The target is a CBS domain-containing protein from Bacteroidota.

Target sequence: MKKREPISHIMTKTVVTANENDGLRKVVEKLKQNTIRHIPIVRGKEVIGIISRSDINRLTFGALFEGQGGADEAILDMLTIPQVMTSKPMTVSSDTIIRDLAEIFVKEEFHALPVVDNGELKGIVTTTDVVRYFLEQYD

Starting minibinder sequence: SDAEFRRLRRRYLEIVDRYPELPDLPGDDSPDEELRAARREAMELERALMPELYERILEEERRARGGSRARRRR

Structure prediction before any mutation:
Amino acid sequence: MKKREPISHIMTKTVVTANENDGLRKVVEKLKQNTIRHIPIVRGKEVIGIISRSDINRLTFGALFEGQGGADEAILDMLTIPQVMTSKPMTVSSDTIIRDLAEIFVKEEFHALPVVDNGELKGIVTTTDVVRYFLEQYD
Amino acid sequence: SDAEFRRLRRRYLEIVDRYPELPDLPGDDSPDEELRAARREAMELERALMPELYERILEEERRARGGSRARRRR
Repeated sequence: MKKREPISHIMTKTVVTANENDGLRKVVEKLKQNTIRHIPIVRGKEVIGIISRSDINRLTFGALFEGQGGADEAILDMLTIPQVMTSKPMTVSSDTIIRDLAEIFVKEEFHALPVVDNGELKGIVTTTDVVRYFLEQYD
Repeated sequence: SDAEFRRLRRRYLEIVDRYPELPDLPGDDSPDEELRAARREAMELERALMPELYERILEEERRARGGSRARRRR
């Protein structure tokens, strides 16, 4: 219940990423193909940014993920990943306890955080992970 | 509040029970409009549930740390 359980027990360990030199079309493709909402941007093993479906929707005026089809995709060729991403995102370590993660999600507007140990991406953890964990224990 | 928590929890679990694949399929790009709407509602409920869950965790930790009746406040 109020255990000091680490986030490594609830995080997604097989993380889909994009490289900083990839195009935004590849980011969109990965978000769709893997049915994910957030993708960390890496340089080697280092996390340098994060892009969400919401970020892409703002560029395409809501058309790409929530709208009807439309060819607003030209903008994806005009911008680079570093120009769109949230740079230097907040991260947590794999031994962070779930309670402290919950506090971050309550206080911040983030819905997903990269999990990084020793500068290396180890996973991603989301509000969904936290909610599911606690609801299973607080019946 | 407890009433609000129980209402939010009940609705969230109802959605997850009806769409058991939903937690593993977070995509808004499903062709099924009902699934997309259910996902959006689930995400809204998760955001509402998070502060309620956090308060419950803090309350339970306070009780466990202080024993049965003891309270540590400043």

Every structure and binding outcome described here is a computational prediction, not a measurement.

What happens when the binder's Tyr12 goes to Leu, Asp28 to Glu, Glu46 to Ile and Glu61 to Ala? Tyr12 touches target Val131 and Leu135, Glu46 hydrogen-bonds to target Thr128, and Asp28 and Glu61 pair with target Arg37 and Arg99, respectively. This mutant is expected to be a much weaker binder, so the starting design remains the parent sequence. No reliable pose emerges, and no single substitution can be blamed.

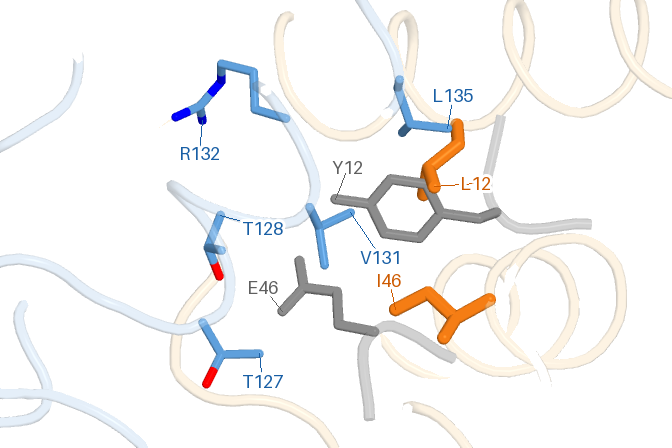
Tyr12 to Leu and Glu46 to Ile, with old side chains gray, new ones orange, and target residues including Thr128, Val131 and Leu135 blue. Throughout, dashed lines are the polar contacts of just the one model drawn; a bond that most other predictions lack is treated as absent in the text.

What about Arg9 to Glu, Leu53 to Gln, Glu60 to Leu and Glu61 to Asp? Arg9 and Glu61 form salt bridges with target Asp139 and Arg99, Glu60 touches target Met1, and Leu53 covers target Val131, Phe134 and Leu135. A much weaker binder is expected, again without a trustworthy pose. Reversing a paired charge and putting an amide against a hydrophobic patch may both contribute.

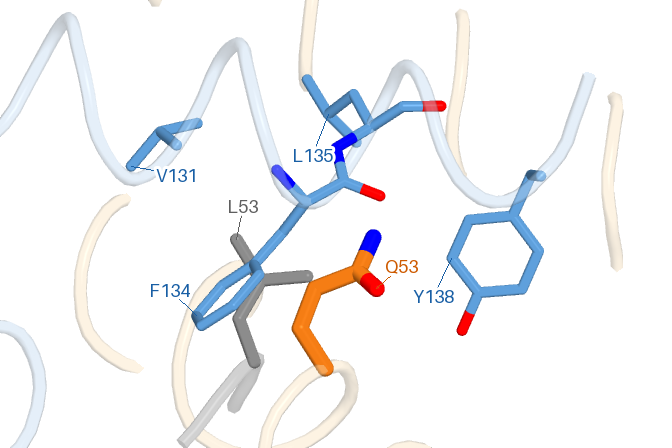
Leu53 to Gln beside target Val131, Phe134 and Leu135.

How does Leu53 to Ile fare alone, where the binder's second helix meets that same patch? The mutant is expected to be a stronger binder and becomes the parent sequence. Ile53 keeps target Val131 and Phe134, while binder Leu49 takes over target Leu135 and binder Met50 trades target Phe105 for Val131. Branching closer to the backbone may let these hydrophobic neighbors fit together better.

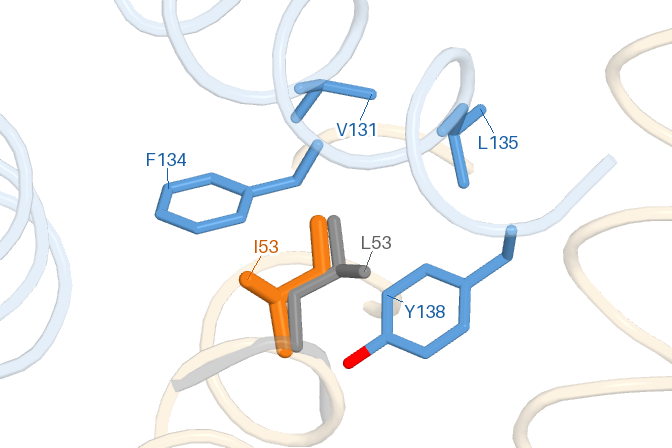
Leu53 to Ile beside target Val131, Phe134 and Leu135.

What if Asp24 to Gly, Glu44 to Arg, Ile53 to Leu and Ile57 to Leu come together? Asp24 grazes target Thr35, Glu44 has no lasting partner, and both isoleucines touch target Phe134. The result is expected to be a weaker binder. Both leucines still reach Phe134, but the contacts just gained by binder Leu49 and Met50 disappear, so the reversal at position 53 probably contributes.

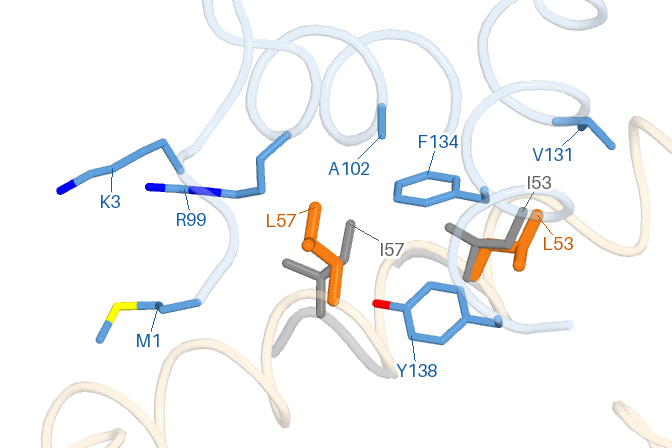
Ile57 to Leu and Ile53 to Leu near target Arg99, Val131 and Phe134.

What does Phe5 to Met do in the first helix, where the ring rests against target Leu135 and Tyr138? This mutant is expected to be a much weaker binder. Met5 holds no stable contact, suggesting that a flexible chain cannot reproduce the ring's packing in this setting.

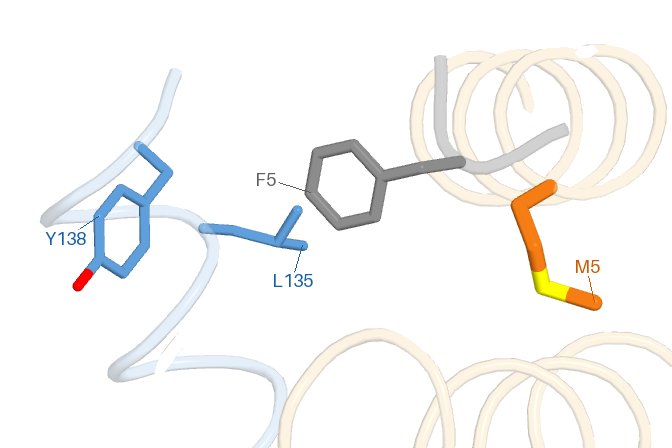
Phe5 to Met beside target Leu135 and Tyr138.

How about Phe5 to Asp with Arg9 to Leu? Both old residues touch target Leu135, and Arg9 also pairs with target Asp139. The combination is expected to be a stronger binder and is carried forward. Asp5 only brushes target Tyr138, but in a shifted pose Leu9 meets target Phe134, Leu135 and Tyr138, and binder Arg10 takes over the salt bridge. Leucine plausibly suits this greasy surface well enough to offset the missing ring, though neither substitution is tested alone.

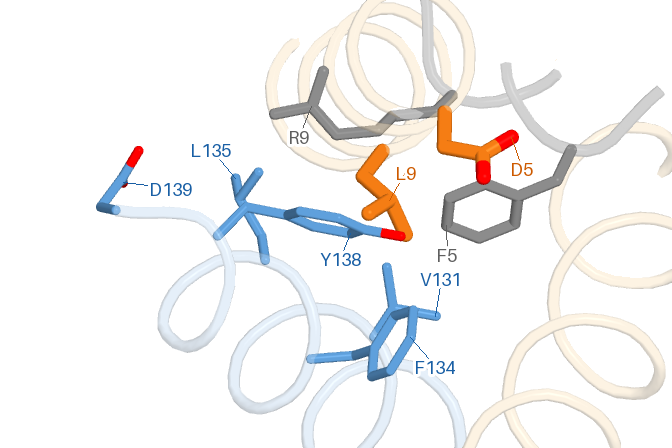
Arg9 to Leu and Phe5 to Asp near target Phe134, Leu135 and Tyr138.

What follows from Asp5 to Phe, Asp28 to Glu, Met50 to Val and Ile57 to Leu? Asp5 grazes target Tyr138, Asp28 pairs with target Lys32, and Ile57 touches target Met1 and Arg99. Met50 lies against target Phe105, Val106, Thr127 and Val130.

A stronger binder is expected, and this becomes the parent sequence. Phe5 meets target Phe134 and Tyr138, Leu57 meets target Arg99 and Phe134, and Glu28 pairs with target Arg53, while Val50 keeps only Thr127. Fuller coverage of the target's aromatic rings may help, but the credit cannot be divided.

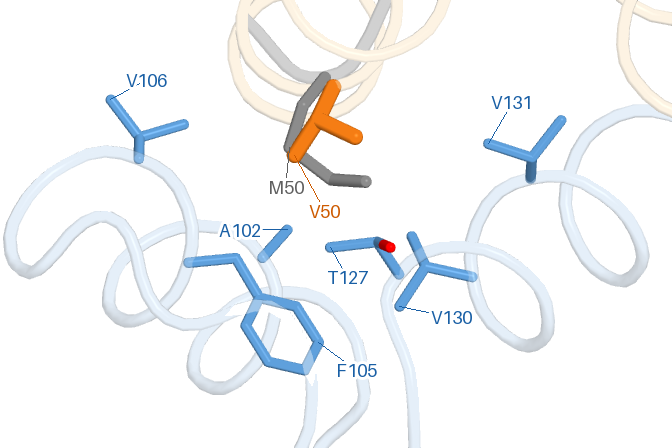
Met50 to Val among target Phe105, Val106, Thr127 and Val130.

How does the loop between the binder's helices respond to Pro20 to Ser and Glu21 to Trp? Both old residues touch target Thr35, and Glu21 also contacts target Ile36 and Arg53 and pairs with Arg37. The mutant is expected to be a weaker binder. Ser20 skims Arg37, while Trp21 retains Thr35 and Arg53. Losing an acid beside two arginines is a likely cost.

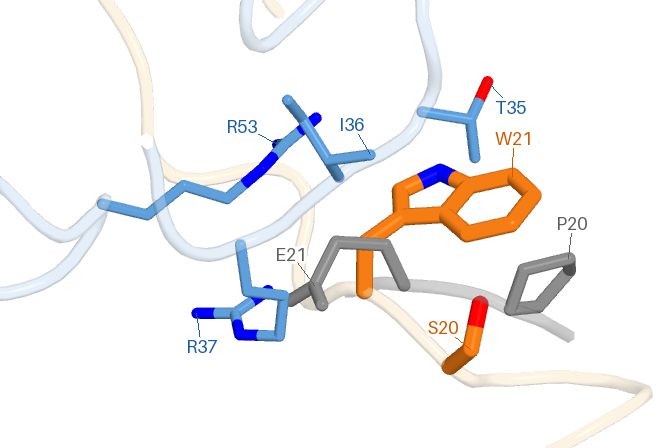
Glu21 to Trp and Pro20 to Ser near target Thr35, Arg37 and Arg53.

What comes of Leu13 to Ser, Asp17 to Met, Pro51 to Glu and Arg56 to Asn? Leu13 covers target Val131, Arg132 and Leu135, Asp17 pairs with Arg132, Pro51 touches target Val106, and Arg56 contacts target Phe134 and Tyr138. This is expected to be a far weaker binder. The pose moves and all four positions lose most or all of their contact, which probably loosens both helices' hold.

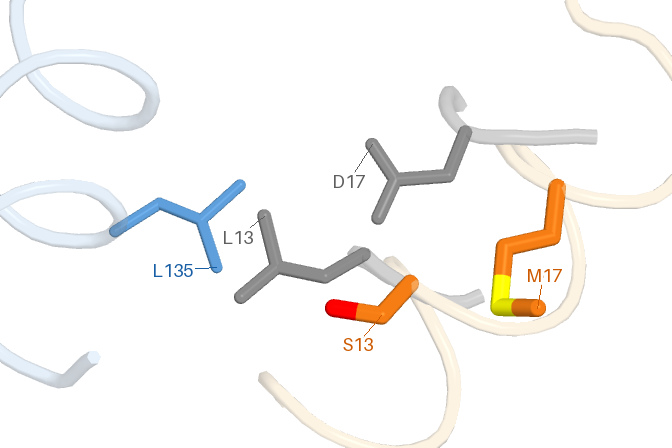
Leu13 to Ser and Asp17 to Met near target Leu135, with the old binder overlaid on the new pose.

And Glu21 to Gln with Leu25 to Met? In the loop, Glu21 pairs with target Arg37, and Leu25 nestles among target Val28, Leu31, Lys32, Arg53 and Ile56. A weaker binder is expected. Met25 keeps the same neighbors, but Gln21 makes only a backbone hydrogen bond with Arg37, and binder Asp24 loses its salt bridges. That points tentatively to the missing charge.

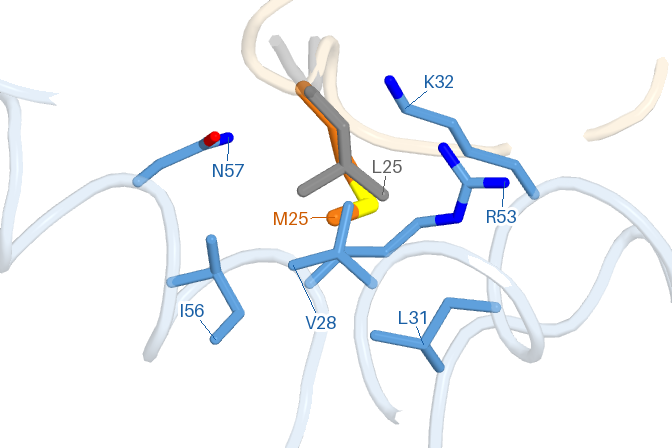
Leu25 to Met among target Val28, Leu31, Lys32, Arg53 and Ile56.

What is the effect of Arg6 to Lys, Asp17 to Glu, Leu22 to Pro and Glu46 to Arg? Arg6 touches target Leu135 and Tyr138, Asp17 pairs with target Arg132, Leu22 has a backbone hydrogen bond with target Arg53, and Glu46 hydrogen-bonds to target His111 and Thr127. The mutant is expected to be a weaker binder. Lys6 and Arg46 keep their neighbors, but the salt bridge and the bonds to Arg53 and Thr127 go, and any of these losses could matter.

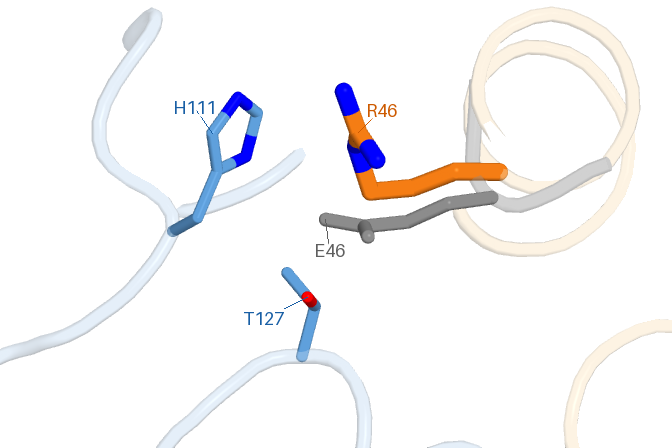
Glu46 to Arg beside target His111 and Thr127.

What do Arg36 to Asp and Glu46 to Gln do in the second helix? Arg36 has no regular target partner, while Glu46 holds target His111 and Thr127. The pair is expected to give a weaker binder. Gln46 preserves both hydrogen bonds, and although binder Asp24 loses its salt bridge to target Arg37, the local contacts offer no explanation.

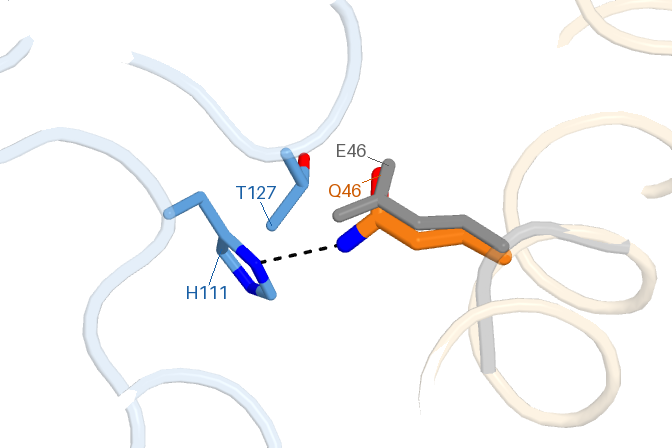
Glu46 to Gln beside target His111 and Thr127.

What happens with Ile53 to Thr, where the second helix presses on target Val130, Val131 and Phe134? A much weaker binder is expected. Thr53 keeps only Phe134, and salt bridges in the binder's loop also break. Threonine branches like isoleucine but is smaller and polar, so the site appears to need hydrophobic bulk as well as shape.

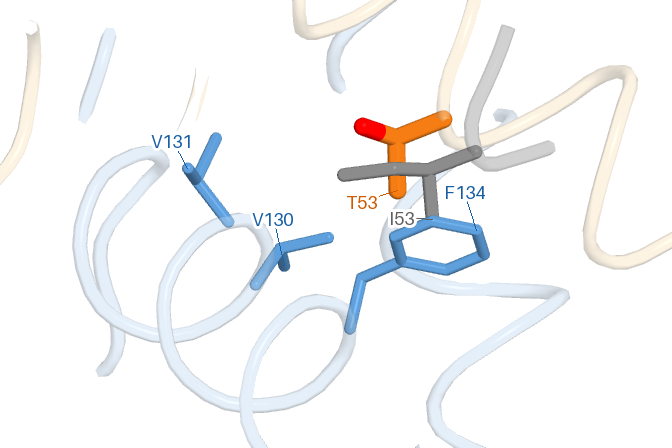
Ile53 to Thr against target Val130, Val131 and Phe134.

How does Pro26 to Lys play out? This loop proline touches target Thr60 and Glu73 and has a backbone hydrogen bond with target Lys32. The mutant is expected to be a weaker binder. Lys26 merely grazes target His111, and binder Glu21 lets go of target Arg37 and Arg53. Proline's rigidity may keep the loop aligned with its partners.

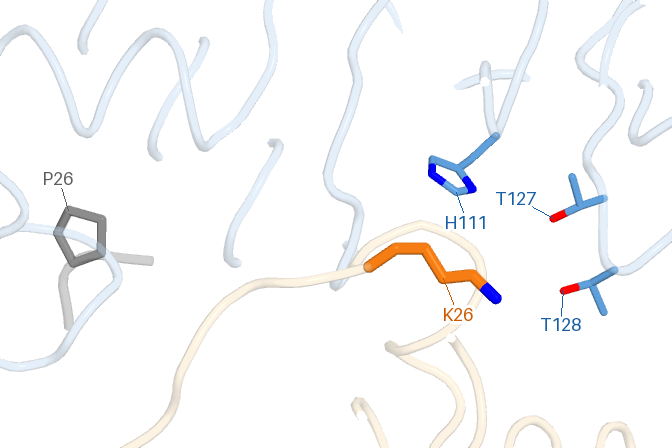
Pro26 to Lys with target His111, Thr127 and Thr128, the old binder overlaid on the new pose.

What if Pro20 to Phe, Glu21 to Ser, Pro26 to Phe and Ile53 to Val are combined? The old loop residues contact target Thr35, Arg37 and Thr60, among others, and Ile53 covers target Val130, Val131 and Phe134. This is expected to be a much weaker binder. In an altered pose, Phe20 takes the neighbors that position 21 gives up, Phe26 finds target Val28 and Leu64, and Val53 keeps only Phe134. The new packing apparently cannot make up for lost salt bridges and a smaller residue 53.

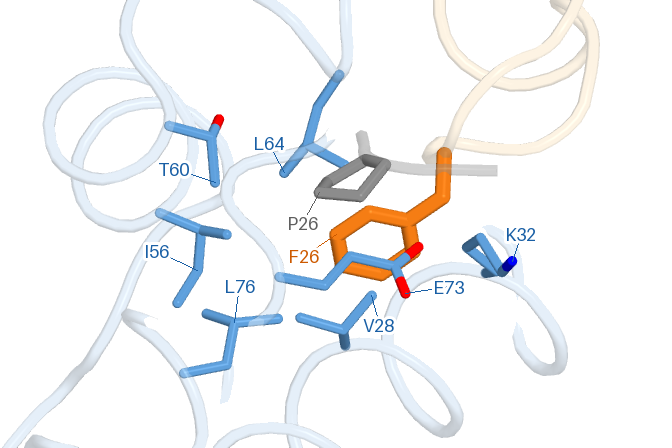
Pro26 to Phe near target Val28, Lys32, Thr60 and Leu64.

What about Asp17 to Leu, Glu28 to Arg, Glu60 to Ser and Glu61 to Asp? Asp17 pairs with target Arg132, Glu28 with target Arg53, and Glu61 with target Arg4 and Arg99, while Glu60 touches target Lys3. A far weaker binder is expected. The pose shifts, and although Asp61 keeps both salt bridges, Leu17 and Arg28 disengage and Ser60 hardly reaches Lys3. Removing negative charge probably suits this basic surface poorly.

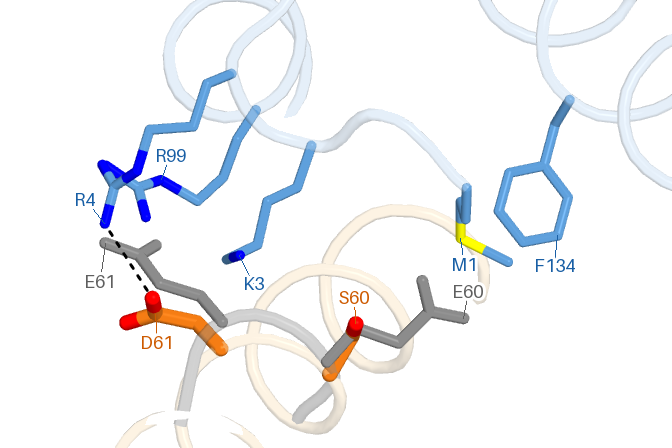
Glu61 to Asp and Glu60 to Ser near target Lys3, Arg4 and Arg99.

How does Leu57 to Lys fare, where the second helix meets target Arg99 and Phe134? The mutant is expected to be a much weaker binder. Lys57 touches both, but the binder repositions and its Glu21 loses target Arg37. A positive charge beside Arg99 may be what unsettles the fit.

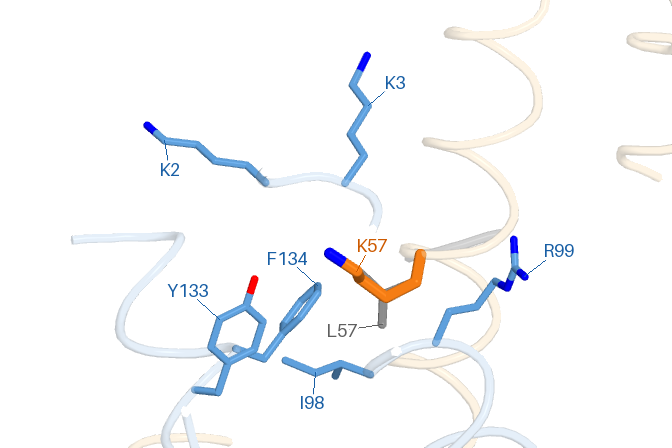
Leu57 to Lys near target Lys3, Arg99 and Phe134.

What does an added hydroxyl do in Phe5 to Tyr, on the ring that touches target Phe134 and Tyr138? A weaker binder is expected. Tyr5 keeps Phe134 but loses Tyr138, perhaps because the polar tip makes the ring sit differently.

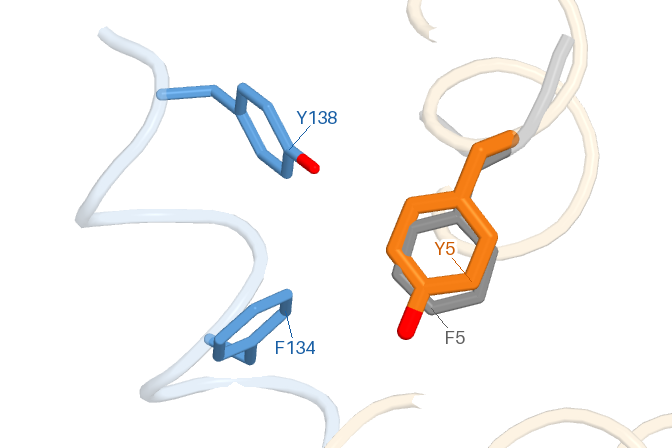
Phe5 to Tyr beside target Phe134 and Tyr138.

What results from Leu9 to Trp with Arg56 to Trp? Leu9 touches target Val131, Leu135 and Tyr138, while Arg56 lies on target Phe134 and hydrogen-bonds to Tyr138. This mutant is expected to be a much weaker binder. Both tryptophans contact Phe134, but the hydrogen bond vanishes, the pose changes, and binder Arg6, Arg10 and Tyr12 lose contacts. The two large rings may crowd the interface.

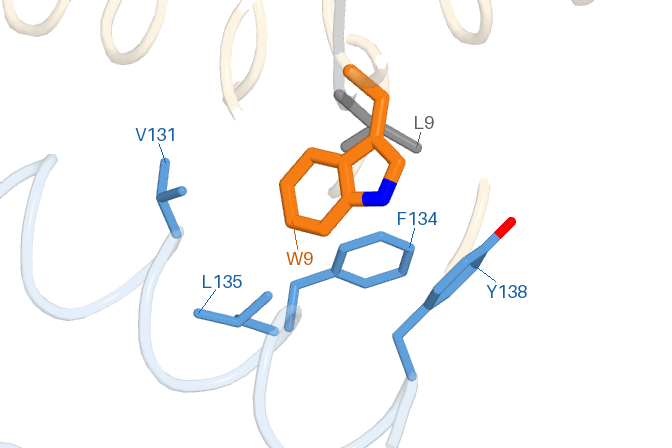
Leu9 to Trp near target Val131, Phe134, Leu135 and Tyr138, with the old binder overlaid on the new pose.

The best design overall therefore carries Arg9 to Leu, Asp28 to Glu, Met50 to Val, Leu53 to Ile and Ile57 to Leu, with Phe5 restored. It is expected to be a much stronger binder than the starting design, and its interface is predicted with confidence.

Final sequence: SDAEFRRLLRRYLEIVDRYPELPDLPGEDSPDEELRAARREAMELERALVPEIYERLLEEERRARGGSRARRRR

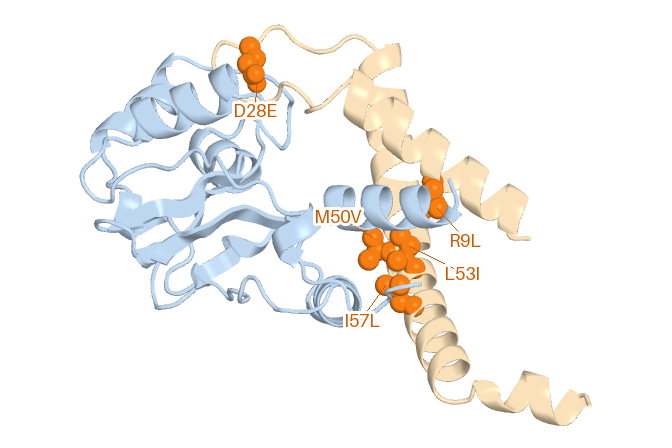
The final complex, with the target pale blue, the binder pale orange, and side chains that differ from the start as orange spheres.

The predictions favor a binder that covers target Val130, Val131, Phe134, Leu135 and Tyr138 with well-fitted hydrophobic side chains: Phe5, Leu9 and Leu13 from the first helix, and Ile53 and Leu57 from the second. Single substitutions give the clearest evidence, favoring isoleucine over leucine or threonine at 53, leucine over lysine at 57, and phenylalanine over methionine or tyrosine at 5, although that ring can be given up when Leu9 arrives with the change.

Around this core, they favor acids at binder positions 17, 21, 24, 28 and 61, facing the target's arginines, and Glu46 hydrogen-bonding to target His111 and Thr127. In the binder's loop, Leu25 supplies hydrophobic packing and Pro26 probably sets the shape. They disfavor small or polar replacements at 53, a positive charge at 57, paired tryptophans at 9 and 56, and changes that strip the loop of its acids or Pro26.